# Fitting a nanobody to a FluMu domain protein

A tyrosine stood out in a helix near the C-terminal end of the target, preceded in the chain by a phenylalanine, a methionine and a cluster of glutamates. The target was the Mu-like prophage FluMu N-terminal domain-containing protein from Alphaproteobacteria, or possibly one domain of it, and the binder was a nanobody (VHH). Nothing here was measured; all structures and outcomes were computed.

Target sequence: MAQYHVKNGSHVAKAFKVRGGHRVVPAGKEADIVDAKELTEAQIEAFEREGVKVKAKGGKAKTGQPELDPTALRAVHHGGGRFDIVQGDEVLASGLSKADADAFSAMSEEEKAEYVKATKT

Starting nanobody: QVQLQESGGGLVQAGGSLRLSCAASGSISSDDGMGWYRQAPGKQREFVAISRGSMTLYAGSVKGRFTISRDNAKNTVYLQMNSLEPEDTAVYYCNVTRDGVKYWGQGTQVTVSA

Co-folded model of the target and the binder:
């Protein structure tokens, strides 16, 4: 069993399998999940693509920096309530509201690419 | 399988309005994505708007002019297009995304004259 710190930046609640059932992290909240089923790197990456940050806490303070897909499109907070769309270190769109960023993060990767293409110019 | 039928396209003068409709066959969950894309002559298809659950997102070029809505009981999505410009001329495609699979309609032509 593993421990994780989960920051759910998505618009939906996320459930994690734990001993005795499931632990739910509500949308926009964060929590420590103990006695959790161990997640693969692919599962952690999938959560991060949805705006859900998952960090292993199994007694180690070292950052488990999961490999980020450098082609993944992500909405990131820029400051002042504004959000940017980034791919790796490149900013592809800027000036999104929180609501727009949340809606973008809920899109499939194909939908995200189509949005960026239509908005970039 | 999902079949989609667009309607409401046509010819309109710049500054005018049109309302597109798209009816889907079969049951569509409110969490499925329903939306609109468009393809102008000589260009690639581009995103216009999507509705998923309670969230909507618009392409920057249409935000403030177009409004997507849906009637989940009728499995129908609408696109209200206001303040139309000649650059909005395109074939508009209805889209449903279910479980990562995209379903497309045959398209409806919108032509905006100067």

Residues are numbered sequentially along each chain, not by an antibody scheme. Every replacement was made in the working design, the best nanobody up to that point. Initially this was the starting sequence, which could not be placed reliably on the target.

## 1. Arg52Gly and Leu57Ile

Arg52Gly and Leu57Ile, both in the CDR2 loop, were predicted to be damaging. One removed a long cationic side chain, and the other moved a hydrophobic branch closer to the backbone. Neither this design nor its parent had a dependable pose, so contacts could not explain the loss.

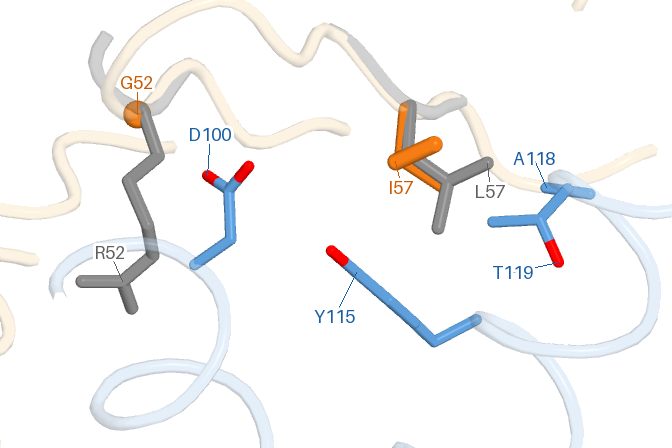
Leu57Ile and Arg52Gly, with old side chains in gray, new ones in orange, and target Asp100, Tyr115, Ala118 and Thr119 in blue. These views use one predicted model apiece and draw its polar contacts as dashes; the text goes by what most predictions agree on, which may be fewer bonds.

## 2. Thr56Val and Thr97His

Thr56Val in CDR2 and Thr97His in CDR3 were predicted to be tolerated. Exchanging a hydroxyl for a methyl at one position and adding an imidazole ring at the other left the placement uncertain. Having brought no gain, the pair was not kept.

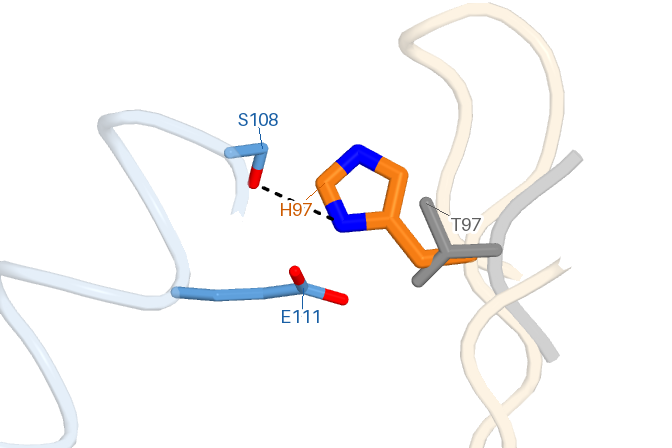
Thr97His with target Ser108 and Glu111.

## 3. Arg52Lys and Lys102Gly

The prediction for Arg52Lys with Lys102Gly was essentially neutral. CDR2 retained its positive charge while CDR3 lost one, and no clear binding mode emerged. The working design stayed as it was.

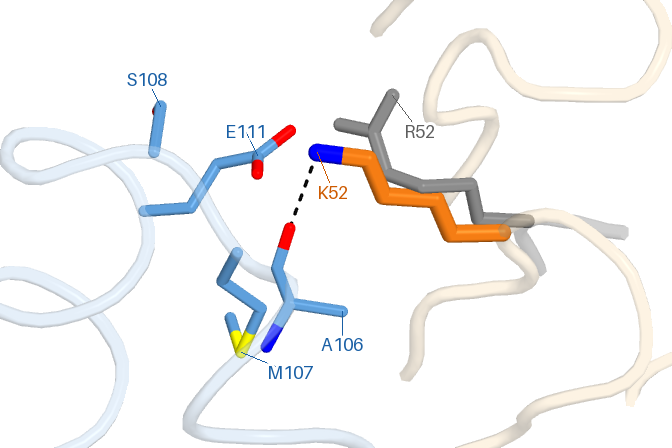
Arg52Lys with target Ala106, Met107, Ser108 and Glu111.

## 4. Leu57Ile and Tyr58Val

Combining Leu57Ile with Tyr58Val was predicted to be damaging. CDR2 lost an aromatic ring and gained two adjacent β-branched residues, which tend to restrict the backbone. Without a settled pose, the cause remained open.

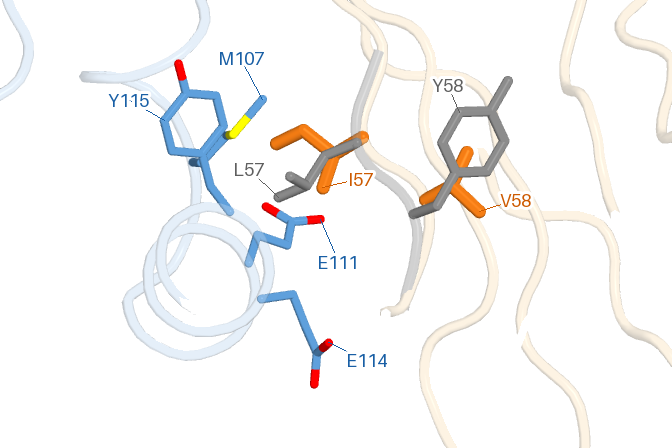
Leu57Ile and Tyr58Val with target Met107, Glu111, Glu114 and Tyr115.

## 5. Ile50His and Leu57Ile

Ile50His with Leu57Ile was also predicted to be damaging. Histidine put a polar ring at an aliphatic CDR2 position, and again no contacts could be trusted. Leu57Ile had now fared poorly with three different partners, which suggested a preference for leucine without proving it.

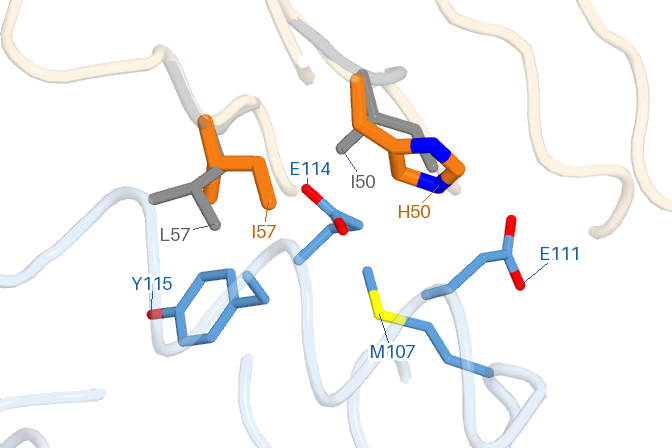
Leu57Ile and Ile50His with target Met107, Glu111, Glu114 and Tyr115.

## 6. Met55Asp and Thr97Tyr

Met55Asp and Thr97Tyr were predicted to be tolerated, but were not carried forward. A short acid in CDR2 and a large aromatic ring in CDR3 were substantial chemical changes, yet the nanobody remained without a defined position.

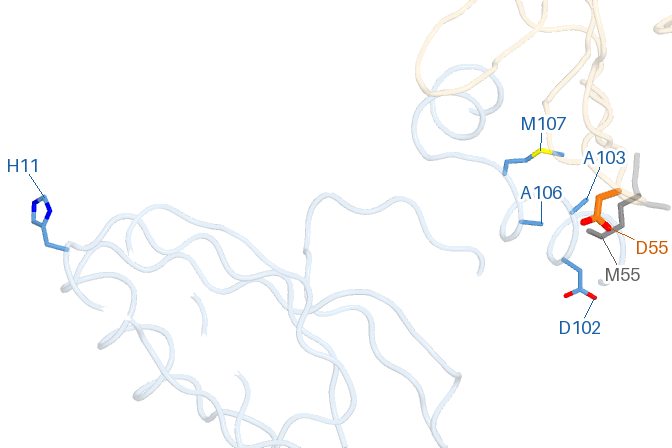
Met55Asp with target His11, Asp102, Ala103, Ala106 and Met107.

## 7. Met55Phe and Leu57Thr

The design carrying Met55Phe and Leu57Thr was predicted to be damaging. Within CDR2, a flexible chain became a rigid ring and leucine gave way to a smaller, more polar residue. No reliable contacts showed which change mattered.

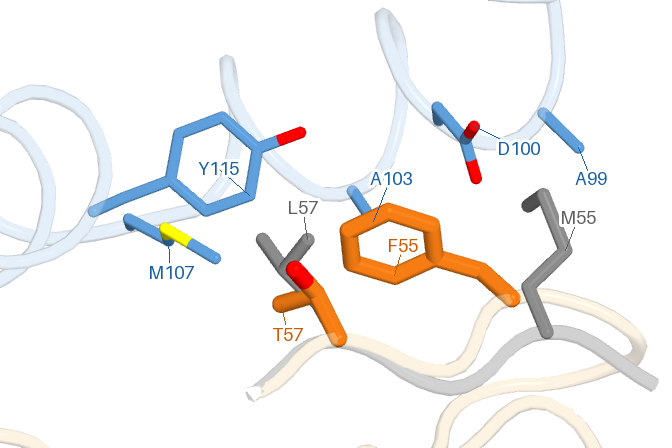
Met55Phe and Leu57Thr with target Ala99, Asp100, Ala103, Met107 and Tyr115.

## 8. Ile50Met and Arg52Tyr

Ile50Met with Arg52Tyr made little predicted difference. Position 50 stayed hydrophobic, while position 52 traded its charge for an aromatic ring. The pose was still unresolved, and neither replacement was retained.

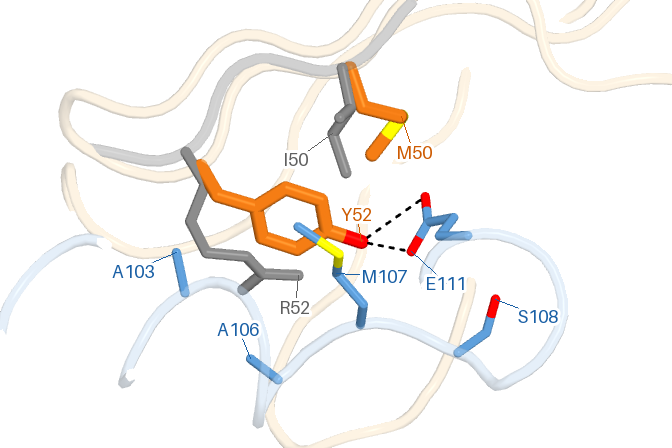
Arg52Tyr and Ile50Met with target Ala103, Ala106, Met107, Ser108 and Glu111.

## 9. Leu57Phe and Thr97Lys

Together, Leu57Phe and Thr97Lys were predicted to be damaging. Phenylalanine preserved hydrophobicity but altered size and shape, and lysine added a positive charge to CDR3. Either could have been responsible, since the placement was too uncertain to interpret.

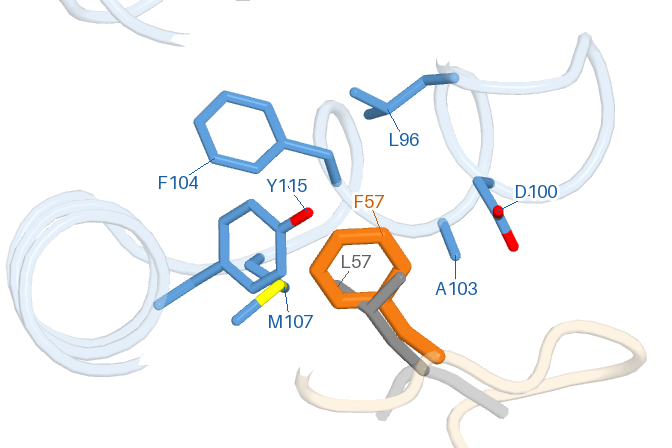
Leu57Phe with target Leu96, Asp100, Ala103, Phe104, Met107 and Tyr115.

## 10. Arg52Tyr and Lys102Thr

A damaging effect was predicted for Arg52Tyr with Lys102Thr. The same tyrosine had been tolerated in design 8, so its partner apparently mattered. Losing two positive charges might have been unfavorable, but there was no credible pose to support that reading.

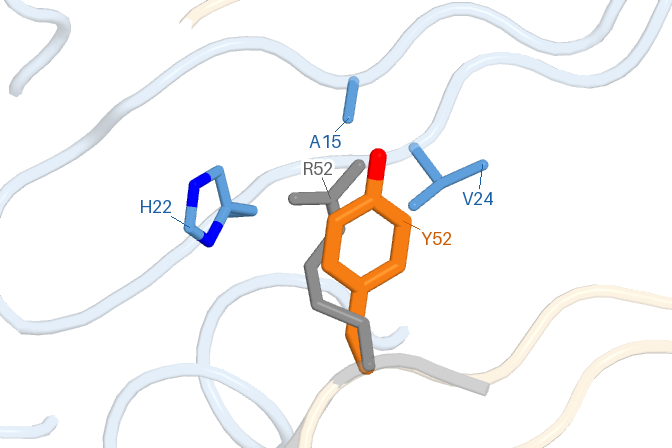
Arg52Tyr with target Ala15, His22 and Val24.

## 11. Arg52Gln and Thr56Ala

Arg52Gln and Thr56Ala were predicted to be damaging. They removed a charge and a hydroxyl from CDR2, with no trustworthy contacts to account for the result. The starting sequence remained the working design.

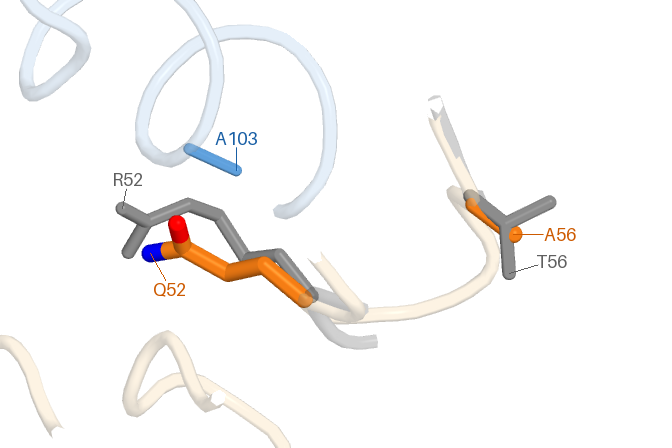
Arg52Gln and Thr56Ala with target Ala103.

## 12. Met55Gly and Val101Thr

Met55Gly in CDR2 and Val101Thr in CDR3 were predicted to be strongly advantageous, and both entered the working design. The nanobody now took up a defined position on the target's C-terminal helices. Its Gly55 grazed target Ala99, Asp100 and Ala103, whereas its Thr101 made no persistent contact.

Unchanged residues made the more substantial contacts. Binder Leu57 lay against target Asp100, Ala103, Phe104, Met107 and Tyr115, a largely nonpolar patch suited to an aliphatic side chain. Binder Arg52 rested on target Ala103 and Ala106, and binder Lys102 formed salt bridges with target Glu111 and Glu114.

Removing the methionine side chain plausibly let CDR2 approach the helix, or allowed a backbone turn that favors glycine. An indirect contribution from Thr101 could not be excluded, because the two replacements arrived together.

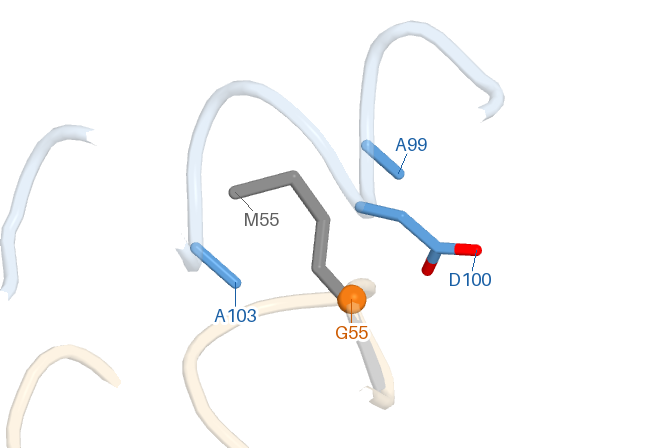
Met55Gly with target Ala99, Asp100 and Ala103.

## 13. Gly55Phe and Arg98Gln

Gly55Phe with Arg98Gln was predicted to be severely damaging, and the defined pose disappeared. Binder Arg98, in CDR3, had made no lasting contact, while Gly55 had lain just against target Ala99, Asp100 and Ala103. Crowding by the new ring was thus a reasonable inference, although the lost charge might also have counted.

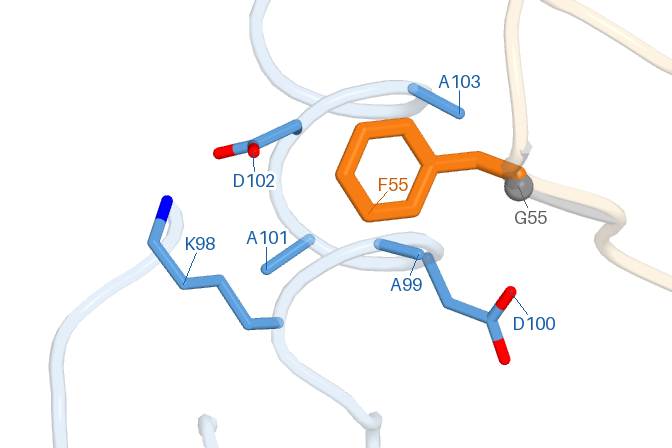
Gly55Phe with the target stretch from Lys98 to Ala103.

## 14. Gly55Asp and Thr97Tyr

Gly55Asp and Thr97Tyr were predicted to be highly damaging, leaving no reliable placement. Aspartate would have brought bulk and a like charge beside target Asp100. Tyrosine might not have fitted where binder Thr97 had lightly touched target Glu111. The same two residues had been tolerated in design 6, probably because there had then been no defined interface to lose.

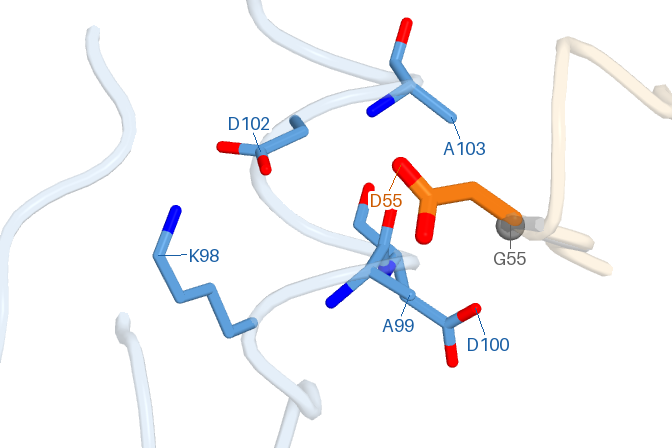
Gly55Asp with target Lys98, Ala99, Asp100, Asp102 and Ala103.

## 15. Arg52Trp and Lys102Asp

For Arg52Trp with Lys102Asp, the predicted effect was severely damaging, and the nanobody could no longer be positioned with confidence. Binder Lys102 had paired with target Glu111 and Glu114, which would be expected to repel an aspartate. Tryptophan, meanwhile, put a broad, rigid ring where the flexible Arg52 had lain across target Ala103 and Ala106. The two effects could not be separated.

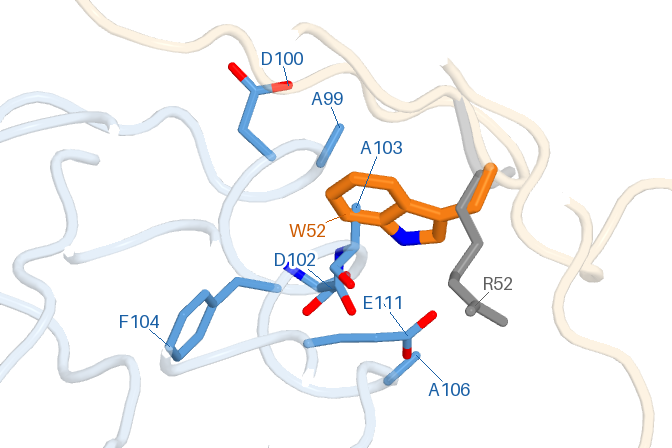
Arg52Trp with target residues including Asp102, Ala103, Phe104, Ala106 and Glu111.

## 16. Gly55Ala and Leu57Tyr

Gly55Ala and Leu57Tyr were predicted to be strongly damaging, with loss of the pose. Both enlarged residues that had faced the target. Tyrosine may have been too large or too polar for the patch around target Phe104, Met107 and Tyr115. Even a methyl group at binder position 55 may have hindered the close approach, though alanine was not tested alone.

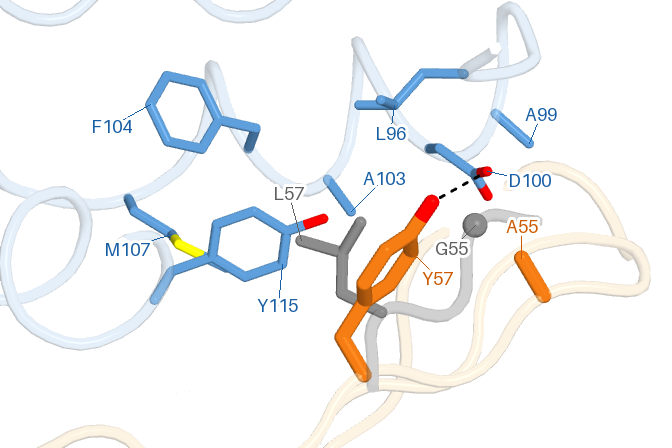
Leu57Tyr and Gly55Ala with target residues including Ala99, Asp100, Ala103, Phe104, Met107 and Tyr115.

## 17. Asn95Val and Lys102Arg

Asn95Val and Lys102Arg, both in CDR3, were predicted to be advantageous and joined the working design. Binder Lys102 had formed salt bridges with target Glu111 and Glu114. Arg102 paired instead with Glu110 and Glu114, while still resting against Glu111. Its longer reach and broad guanidinium group may have suited this acidic cluster better.

Binder Asn95 had only brushed target Glu111, and Val95 had no consistent contact, so any benefit from valine was presumably indirect. Elsewhere, binder Ile50 lost its packing against target Met107. The pair improved the design despite that loss, but neither replacement could be credited alone.

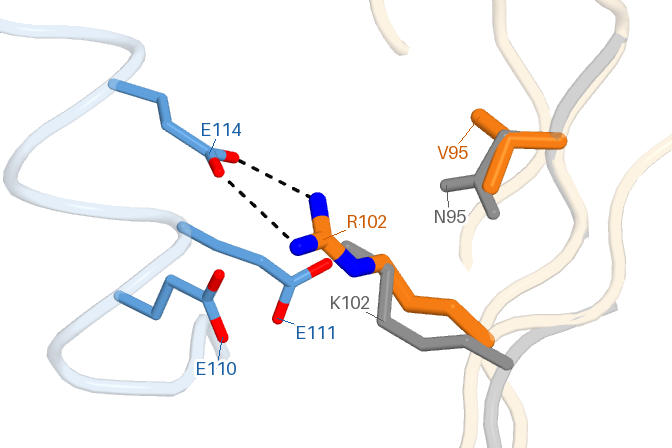
Lys102Arg and Asn95Val with target Glu110, Glu111 and Glu114.

## 18. Leu57Arg and Tyr58Arg

Leu57Arg with Tyr58Arg was predicted to be severely damaging, and no dependable pose remained. Binder Tyr58 had made only glancing contact with target Tyr115 and Thr119, whereas Leu57 had occupied the nonpolar patch. Forcing a charge into that patch was the likelier cause, even with target Asp100 nearby. Both replacements were discarded.

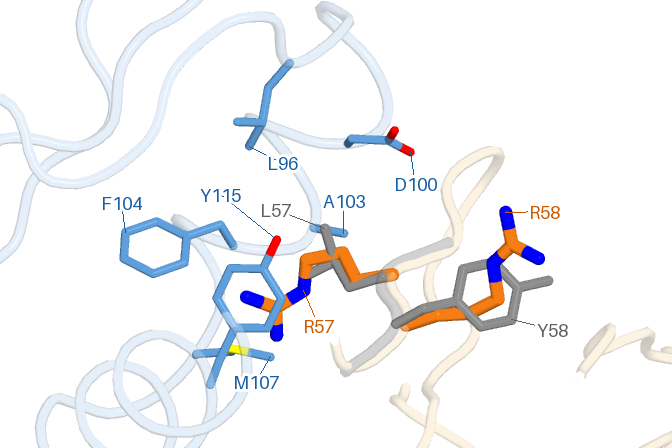
Leu57Arg and Tyr58Arg with target Leu96, Asp100, Ala103, Phe104, Met107 and Tyr115.

## What the predictions favored

Design 17 was the best overall, carrying Met55Gly, Asn95Val, Val101Thr and Lys102Arg. It was predicted to be far better than the start, and its interface was modelled with moderate confidence.

Final nanobody: QVQLQESGGGLVQAGGSLRLSCAASGSISSDDGMGWYRQAPGKQREFVAISRGSGTLYAGSVKGRFTISRDNAKNTVYLQMNSLEPEDTAVYYCVVTRDGTRYWGQGTQVTVSA

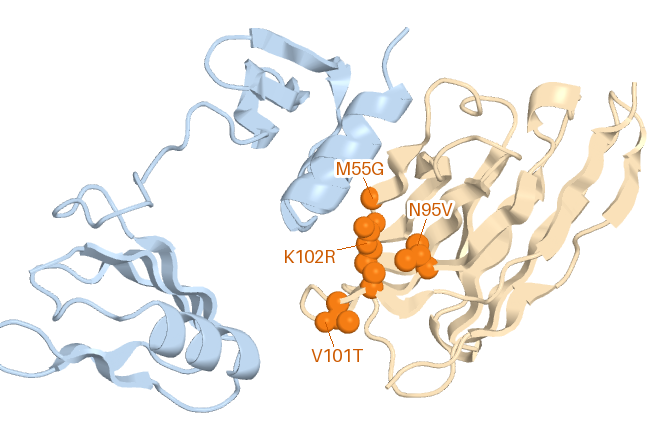
The whole final complex, with the target in pale blue, the binder in pale orange and the side chains that differ from the start as orange spheres.

The predictions favored leucine at binder position 57, against target Phe104, Met107 and Tyr115. Every design with isoleucine, threonine, phenylalanine, tyrosine or arginine there lost ground, although each also carried a second replacement. Nearby, they favored glycine at position 55, with binder Thr56 making a backbone hydrogen bond to target Asp100 and binder Arg52 lying over target Ala103 and Ala106.

At the target's glutamate cluster, they favored a long cationic side chain at binder position 102, arginine in the best design. Two hydroxyl-bearing binder residues added hydrogen bonds, Thr97 to target Glu111 and framework Tyr37 to target Glu114. The framework also supplied the aromatic Phe47, packed against target Met107, Tyr115 and Ala118, and Gly60, hydrogen-bonded backbone to backbone with target Ala118. These framework positions were never varied.

As far as paired replacements could show, the features to avoid in the binder were a side chain at position 55, a change of shape or polarity at 57, a negative charge at 102, and possibly bulky rings at 52 and 97.